Editing a nanobody against the toxin RelE

The target is the addiction module toxin RelE from the Terrabacteria group: MQIKQTKSFERELKKLVKKHFPITVLKPCLEAIVEQDVLVLKQIKDHALKGNWRGYREFHPARCGNYGKNYDNWIVIYQLDHDELILLLVATGSHEILNQ

The starting nanobody, numbered sequentially rather than by an antibody scheme: EVQLLESGGGEVQPGGSLRLSCAASGFTISNNAMSWYRQAPGKQREWVSTILFLGTTLYAESVKGRFTISRDNAKNTLYLQMSSLRAEDTAVYYCATTNSAHVGTDDSDYDYWGQGTLVTVKP

Here is the predicted structure of the unmutated complex.
């Protein structure tokens, strides 16, 4: 499965680097999505979104390490394309990005 | 044990190019953020560029458009292609990484450093 990023996700990720977020915890989170590791997926609260975000999923990366206390408002929005075998990273930031 | 070994430094005329390499052992560079720093004589070490595990690249404003960070995962090697070199680029260049999840432009974020390679841009 190939992991791809939208331009919006790349821009938002660079902002999180500048804000000193623990961004490398994304790696084990993405591995868990690709491998369908049920225990890790539950830990990061991976779930399908509804309403205007129907067809998208979200998770909380900070829960994959010791960062959930200070960074639990940080989410990642993604899509799976099972036909093309693509994990598309769509958006990241505070949960307020869901209001867009 | 994590080891980083820079190479490719040397003397170059203004406007010239160099490619720096950083050979890594004891970890897989595709799993970590990798950064370049530089330190000119008598100055503080300054951030140059970062590449994230996803391949996202970031650059200091002073080098943007002139330097390109890249990696070869098969060779476990980080690169810095430098072009349009200027006298102010004269410095010892270091590659760095960390096992910490926090990655930024502050050199305190990085636990593992190479020995450095000297780049001299002649006047």
């Amino acid at each position: 499965m190939q992991i791809k990023q939208t331009k919006s996700f790349e821009r938002e990720l660079k902002k999180l680097v500048k804000k000193h977020f623990p961004i490398t915890v994304l790696k084990p989170c993405l591995e868990a999505i690709v491998e369908q590791d049920v225990l890790v997926l539950k830990q990061i609260k991976d779930h399908a979104l509804k309403g205007n975000w129907r067809g998208y999923r979200e998770f909380h990366p900070a829960r994959c390490g010791n960062y959930g206390k200070n960074y639990d408002n940080w989410i990642v929005i993604y899509q799976l394309d099972h036909d093309e075998l693509i994990l598309l990273l769509v958006a990241t930031g505070s949960h307020e990005i869901l209001n867009q | 044990e994590v080891q980083l070994l820079e190479s490719g430094g040397g003397e170059v005329q203004p406007g010239g190019s160099l490619r720096l390499s950083c050979a890594a052992s004891g970890f897989t560079i595709s799993n970590n953020a990798m950064s370049w720093y530089r330190q000119a004589p008598g100055k503080q070490r300054e951030w140059v560029s970062t590449i994230l595990f996803l391949g996202t690249t970031l650059y200091a404003e002073s080098v943007k458009g002139r330097f390109t960070i890249s990696r070869d995962n098969a060779k476990n090697t980080l690169y810095l292609q430098m072009s349009s070199l200027r006298a102010e680029d004269t410095a010892v260049y270091y590659c760095a990484t960390t096992n910490s999840a926090h990655v930024g432009t502050d050199d305190s974020d990085y636990d593992y450093w190479g020995q450095g390679t000297l780049v001299t841009v002649k006047p």

All structures and binding outcomes here are computed predictions, not measurements.

1. Q: Would tyrosine in place of Leu52 and phenylalanine in place of His102 tighten or loosen the binder's grip? A: Loosen it greatly, the prediction says. In the starting design, Leu52 in CDR2 rests on the target's hydrophobic Leu13, Val17 and Ile23. His102 in CDR3 hydrogen-bonds to the backbone of target His20, which a phenylalanine side chain cannot do. The variant cannot be placed reliably, and either edit could be responsible. The starting design remains the template, the best design so far, on which each step builds.

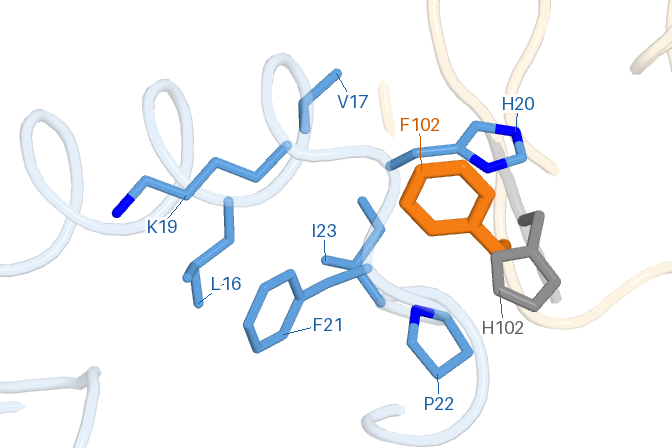
Phenylalanine (orange) in place of His102 (gray), overlaid on the template's pose, with target residues including His20, Phe21 and Pro22 in blue. Here and below, any dashes link polar atoms that lie close in one sampled model; the discussion ignores those that don't recur across predictions.

2. Q: Gain, loss or no change from leucine in place of the binder's Thr105? A: A predicted gain. Threonine at this CDR3 position has no lasting contact, while leucine just reaches the target's Val17 and Lys18. A longer, nonpolar side chain plausibly suits the valine and the hydrocarbon stem of the lysine, though the contact is light. Leu105 joins the template.

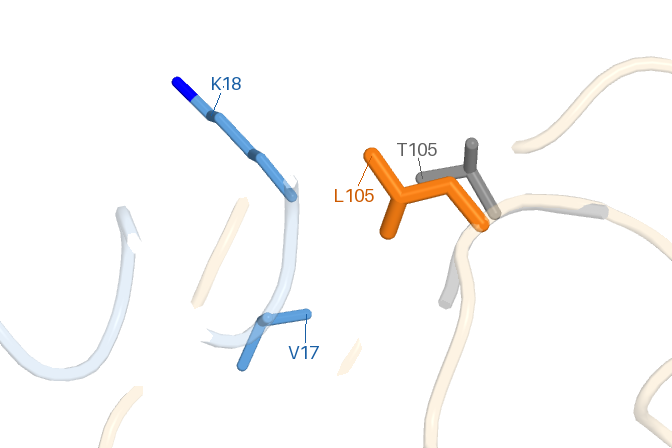
Leucine in place of Thr105, with target Val17 and Lys18.

3. Q: The claim is that tyrosine in place of Asn32 and serine in place of Gly104 make a better binder than the template. Agree or disagree? A: Disagree; it is predicted to bind far worse. Asn32 in CDR1 has no consistent partner, and Gly104 in CDR3 only grazes target His20. With no trustworthy structure for the variant, contacts do not explain the loss. Both edits add bulk, which might disturb the binder's loops.

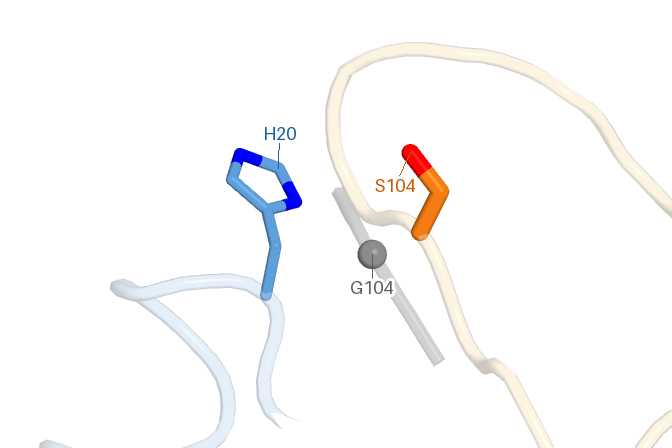
Serine in place of Gly104, with target His20.

4. Q: If you tried serine in place of both Asn31 and Thr98 in the binder, what would you anticipate? A: A decline in computed binding. Asn31 in CDR1 lies against target Lys27 and hydrogen-bonds to it, whereas the shorter serine hardly reaches it. Position 98 in CDR3 has no steady contact with either side chain. The lost bond is a possible cause, but so is an indirect effect of Ser98 on the loop. Neither edit is kept.

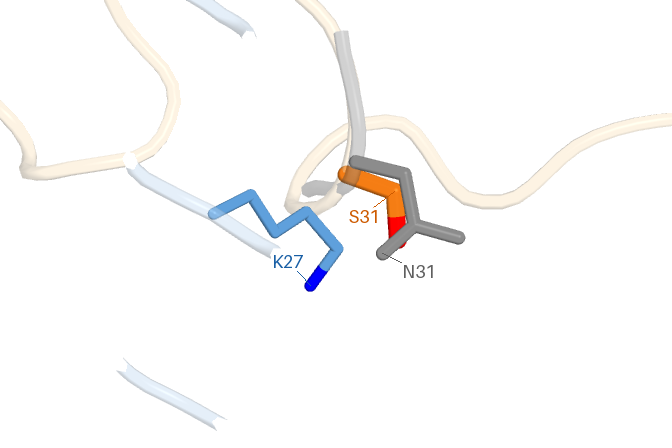
Serine in place of Asn31, with target Lys27.

5. Q: Is it true, as my colleague thinks, that the binder with just serine in place of Gly104 binds more poorly than the template? A: Yes, the prediction sides with your colleague, by a wide margin. Serine brushes target His20 much as glycine does, but elsewhere the binder's Leu52 loses its packing against target Val17, as does its Asp109 against target His20. Glycine may permit a CDR3 shape that a side chain disrupts. This edit alone could account for the loss in step 3.

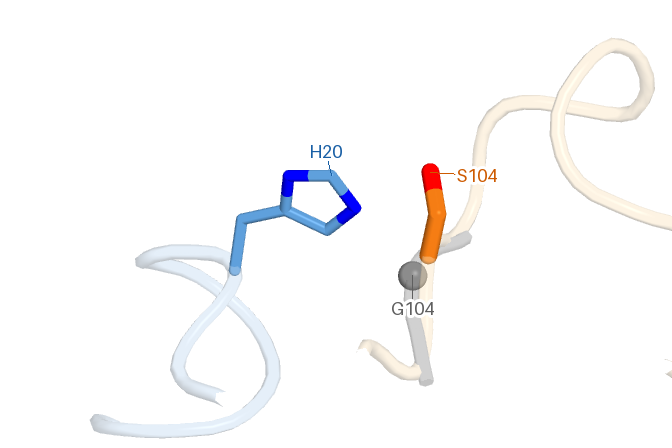
Serine in place of Gly104, shown beside target His20.

6. Q: Would histidine in place of Thr56 and tyrosine in place of Leu58 strengthen the binder's grip? A: No, the modelled grip is much weaker. In the template's CDR2, Thr56 hydrogen-bonds to target Gln5 and touches target Leu13 and Lys14, while Leu58 covers target Lys14 and Val17. Rings may be too bulky this close to the target's helix, but the variant has no dependable pose and the edits cannot be judged separately.

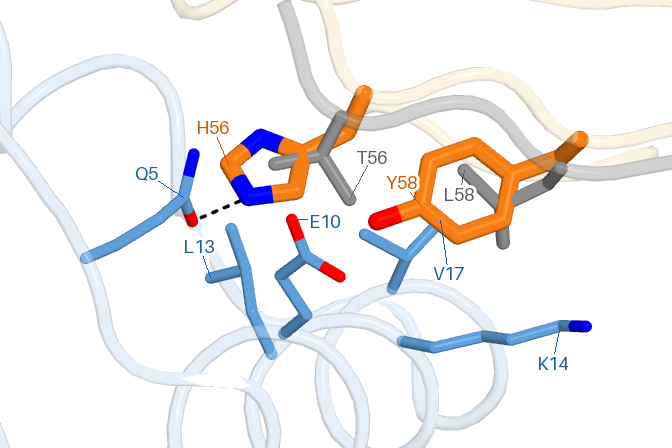
Histidine in place of Thr56 and tyrosine in place of Leu58, with target Gln5, Glu10, Leu13, Lys14 and Val17.

7. Q: Would isoleucine in place of the binder's Leu52 tighten or loosen the grip? A: Neither, likely; predicted binding is about the same. Isoleucine keeps the contact with target Leu13 and trades target Val17 for Ile23, while the binder's Leu54 slips off target Gln5. This hydrophobic patch seems to accept either aliphatic side chain of this size. The template keeps leucine.

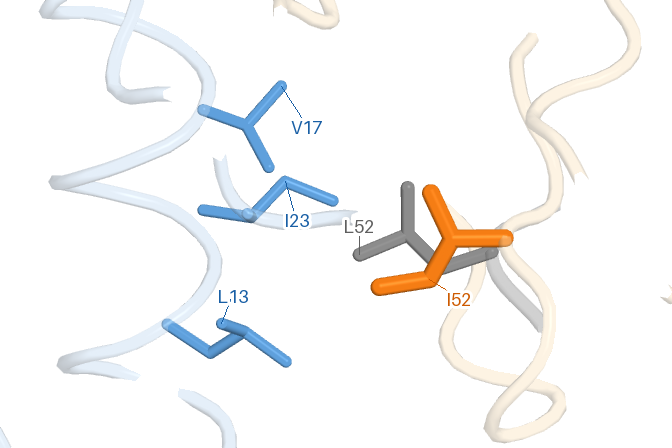
Isoleucine in place of Leu52, with target Leu13, Val17 and Ile23.

8. Q: Gain, loss or no change from glutamate in place of Leu58 and lysine in place of Asp109 in the binder? A: A predicted loss. Glu58 forms a salt bridge with target Lys14 but gives up target Val17. In CDR3, Lys109 loses the hydrogen bond and packing that aspartate has with target His20. The binder's Leu52 and Leu54 also shed contacts, although its Phe53 and Leu105 gain some. The new charge pair apparently does not repay the combined losses.

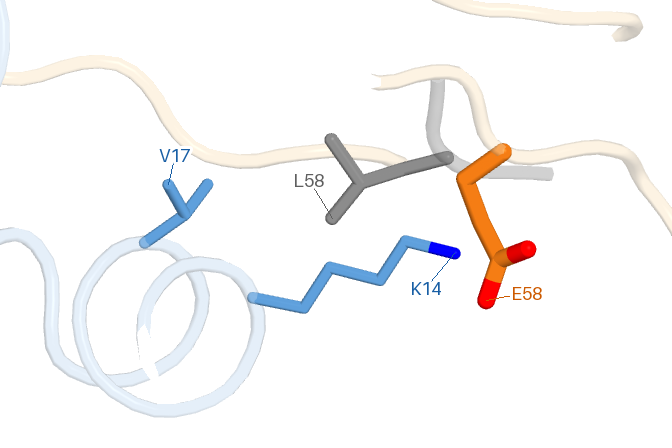
Glutamate in place of Leu58, with target Lys14 and Val17.

9. Q: Suppose someone claims that threonine in place of Gly104 makes a better binder than the template. Agree or disagree? A: Disagree; computed binding is far worse. Glycine only skims target H​is20, and the variant has no convincing bound arrangement. Since serine also fares badly here, the likely need is for glycine's small size or backbone freedom.

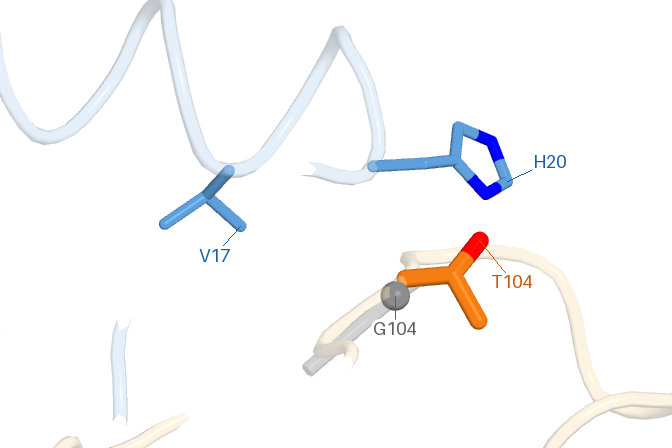
Threonine in place of Gly104, with target Val17 and His20.

10. Q: What would you anticipate from valine in place of Thr56 and serine in place of His102 in the binder? A: A decline in predicted binding. Valine, lacking a hydroxyl, loses the hydrogen bond to target Gln5 and holds on to target Lys14 only. His102 bonds to the backbone of target His20 and nestles against target His20, Pro22 and Tyr71, whereas the small serine makes only glancing contacts. Both sites lose something, so the blame cannot be divided.

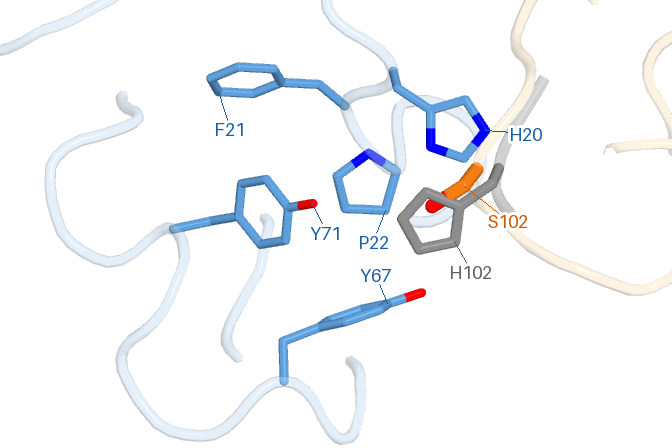
Serine in place of His102, with target His20, Phe21, Pro22, Tyr67 and Tyr71.

11. Q: My colleague thinks isoleucine in place of the binder's Thr57 gives poorer binding than the template. Is that so? A: No, predicted binding is comparable. This CDR2 residue makes a backbone hydrogen bond to target Lys14 both before and after the edit, which probably explains why the side chain matters little. Threonine stays.

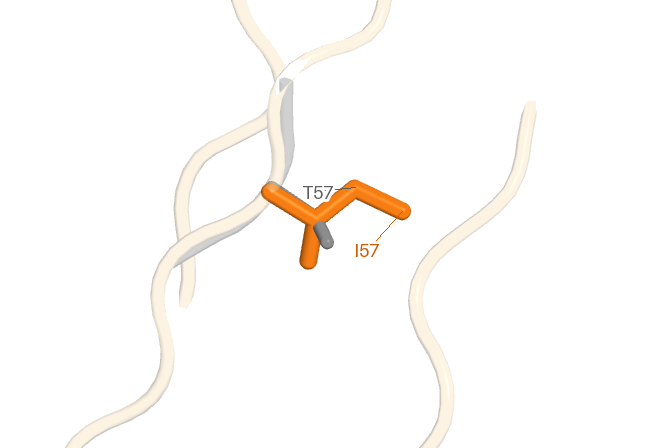
Isoleucine in place of Thr57, with no target residue near enough to draw.

12. Q: Would phenylalanine in place of Val103 strengthen how the binder grips the target? A: No, it is expected to weaken the grip. Valine in CDR3 lightly touches target Val17, Phe21 and Thr24. The ring settles against target Ile23 and Thr24, but the binder's Ala101 loses its backbone hydrogen bond to that same Thr24. The added bulk may shift the loop, costing more than the new packing returns.

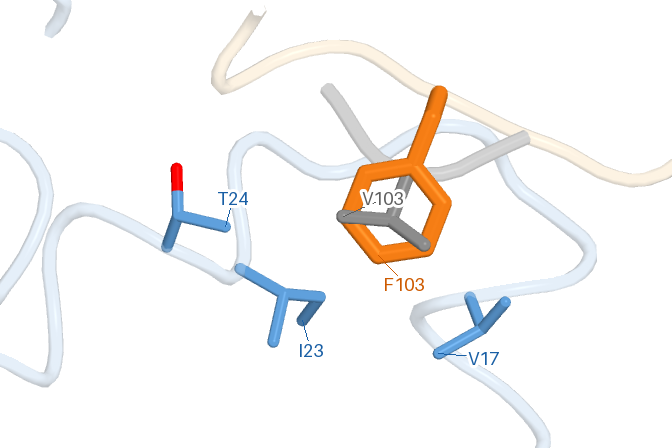
Phenylalanine in place of Val103, with target Val17, Ile23 and Thr24.

13. Q: Would aspartate in place of Phe53 and tyrosine in place of Leu54 tighten or loosen the binder's hold? A: Loosen it sharply, by prediction. In CDR2, Phe53 lies along a target helix at Thr24, Leu26, Lys27 and Leu30, and Leu54 meets the target's strand residues Gln5 and Leu89. The variant's placement is uncertain. Burying a charge where the nonpolar ring sits is probably costly, though the larger tyrosine may contribute too.

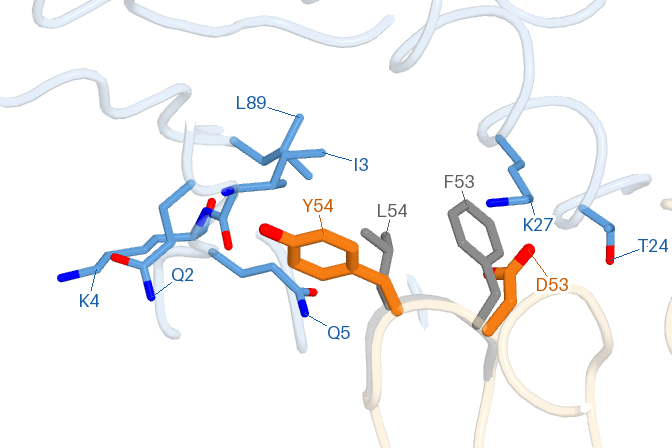
Aspartate in place of Phe53 and tyrosine in place of Leu54, overlaid on the template's pose, with target residues including Ile3, Gln5, Thr24, Lys27 and Leu89.

14. Q: Gain, loss or no change from threonine in place of Leu58 and asparagine in place of His102 in the binder? A: A large predicted loss. Threonine offers less nonpolar surface than leucine to target Lys14 and Val17. Asparagine can hydrogen-bond, but lacks the ring that histidine sets against target His20, Pro22 and Tyr71. Reduced packing at either site is only an inference, because no reliable complex emerges.

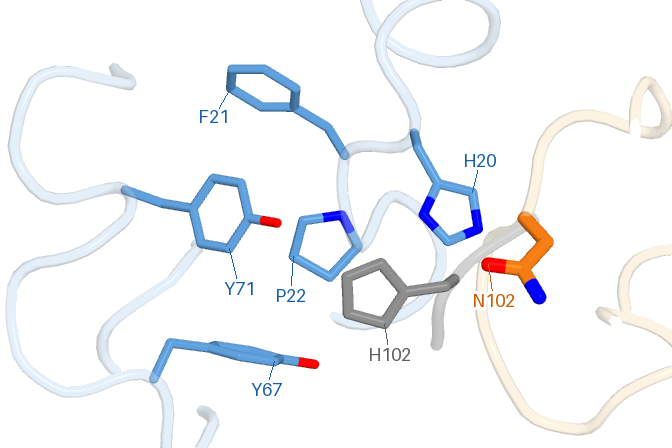
Asparagine in place of His102, overlaid on the template's pose, with target His20, Phe21, Pro22, Tyr67 and Tyr71.

15. Q: The claim is that phenylalanine in place of the binder's Leu52 improves on the template. Agree or disagree? A: Disagree; it is predicted to bind much worse. Leucine fits against target Leu13 and Val17, while the variant finds no clear way to sit. With isoleucine tolerated and tyrosine part of the losing pair in step 1, this space appears too tight for an aromatic ring.

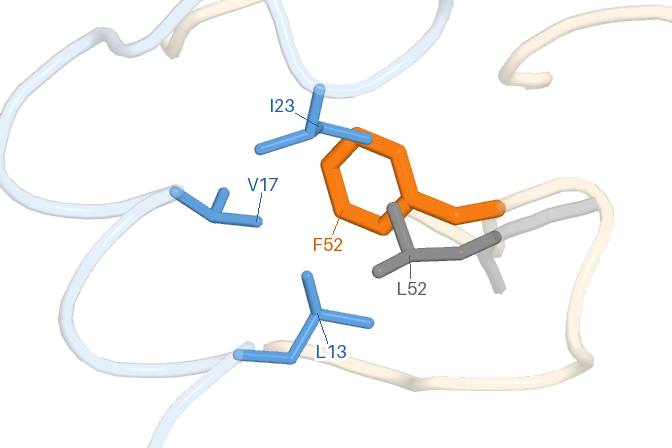
Phenylalanine in place of Leu52, with target Leu13, Val17 and Ile23.

16. Q: If you tried leucine in place of Phe53 in the binder, what would you expect? A: A steep decline in modelled binding. Phenylalanine spans target Thr24, Leu26, Lys27 and Leu30, and with leucine the complex cannot be modelled with confidence. Hydrophobicity alone seems insufficient here: the helix probably needs the reach and flat face of the ring.

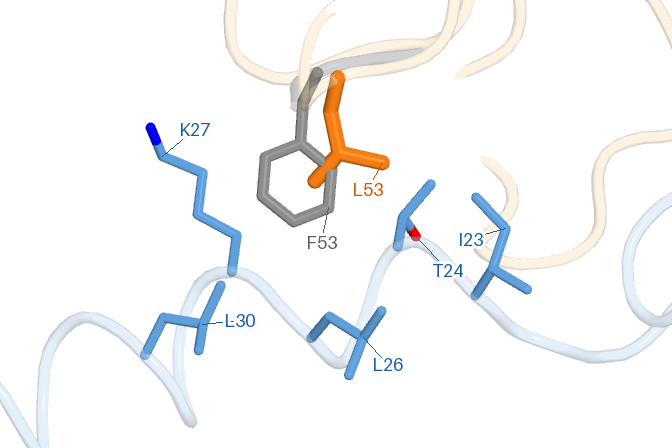
Leucine in place of Phe53, with target Ile23, Thr24, Leu26, Lys27 and Leu30.

17. Q: Does the binder with tyrosine in place of both Phe53 and Leu58 bind more poorly than the template, as my colleague thinks? A: Yes, far more poorly in the prediction. Tyr53 would bring a hydroxyl to the largely nonpolar site around target Leu26 and Leu30, and Tyr58 would add bulk over target Lys14 and Val17. No credible pose shows which matters. Tyr58 also appears in the losing pair of step 6, but is not isolated in either step.

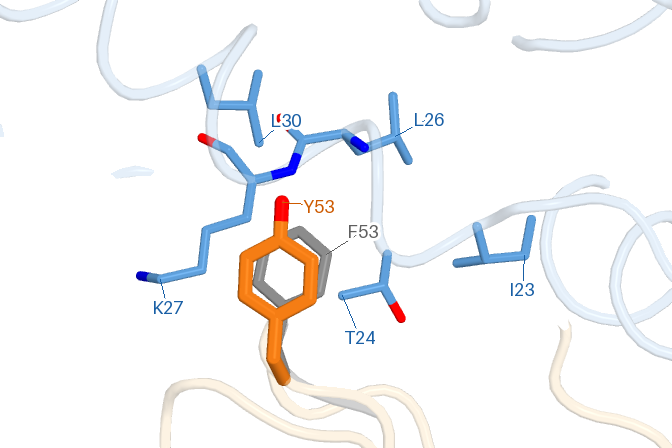
Tyrosine in place of Phe53, overlaid on the template's pose, with target Ile23, Thr24, Leu26, Lys27 and Leu30.

18. Q: Would serine in place of Asn31 and leucine in place of Thr56 strengthen the binder's grip? A: Yes, predicted binding is much stronger. Ser31 lets go of target Lys27. Leu56 gives up threonine's hydrogen bond and helix contacts to lie against Gln5 and Leu89 on the target's strands. The binder's Trp47, Phe53 and Leu54 gain contacts with target Lys14, Ile23 and Ile3, respectively, while its Leu52 leaves target Leu13 and Val17 and its Leu54 leaves target Gln5. This suggests that the interface resettles around new nonpolar packing. Ser31 is also in the losing pair of step 4, but neither edit is tested alone, so the credit is shared and both are kept.

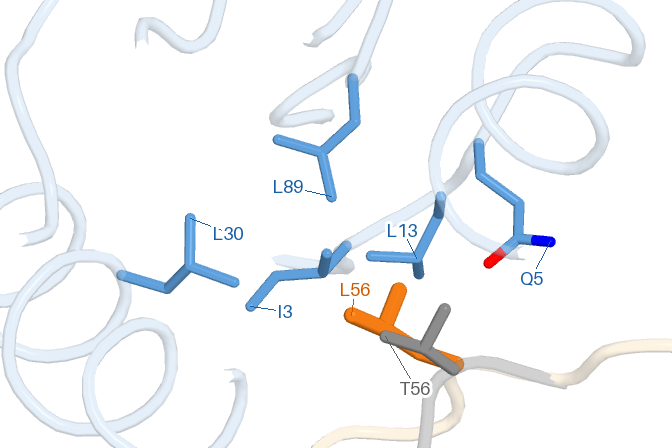
Leucine in place of Thr56, with the earlier binder overlaid on the variant's pose and target Ile3, Gln5, Leu13, Leu30 and Leu89 drawn.

The best design carries Ser31, Leu56 and Leu105, has a confidently modelled interface, and is predicted to bind far better than the start: EVQLLESGGGEVQPGGSLRLSCAASGFTISSNAMSWYRQAPGKQREWVSTILFLGLTLYAESVKGRFTISRDNAKNTLYLQMSSLRAEDTAVYYCATTNSAHVGLDDSDYDYWGQGTLVTVKP

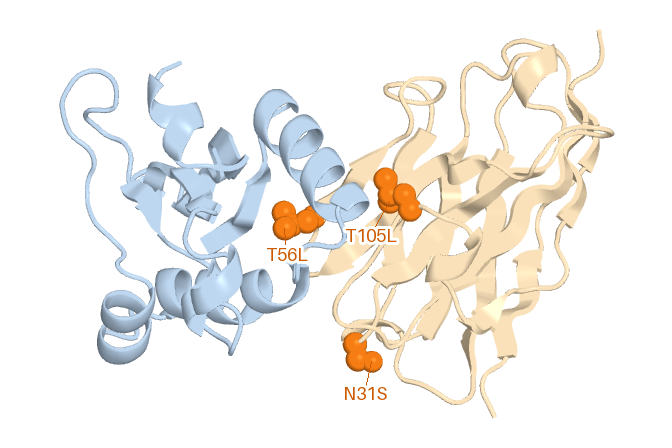
The whole final complex, with the target pale blue, the binder pale orange and the side chains that differ from the start as orange spheres.

Against RelE, the predictions favor a hydrophobic CDR2 with carefully sized side chains. That means phenylalanine at binder position 53 for the target helix around Leu26 and Lys27, leucine or isoleucine at 52, and, on the evidence of paired edits, leucines at 54, 56 and 58. In the final model, the binder's framework residues Glu61 and Lys64 add salt bridges to target Lys14 and Glu10, though no step tests them.

In CDR3, the predictions favor glycine at 104, valine over phenylalanine at 103, and leucine at 105, which ends up against target Lys14, Val17 and Lys18. The binder's His102 and Asp109 both hydrogen-bond to target His20 and look worth keeping, although each is changed only alongside another edit.

The predictions argue against an aromatic ring at binder position 52, a side chain at 104 and any of the tested replacements for Phe53. They also caution against judging an edit by a single contact: a variant can gain a salt bridge and fare worse, or give up hydrogen bonds and fare better.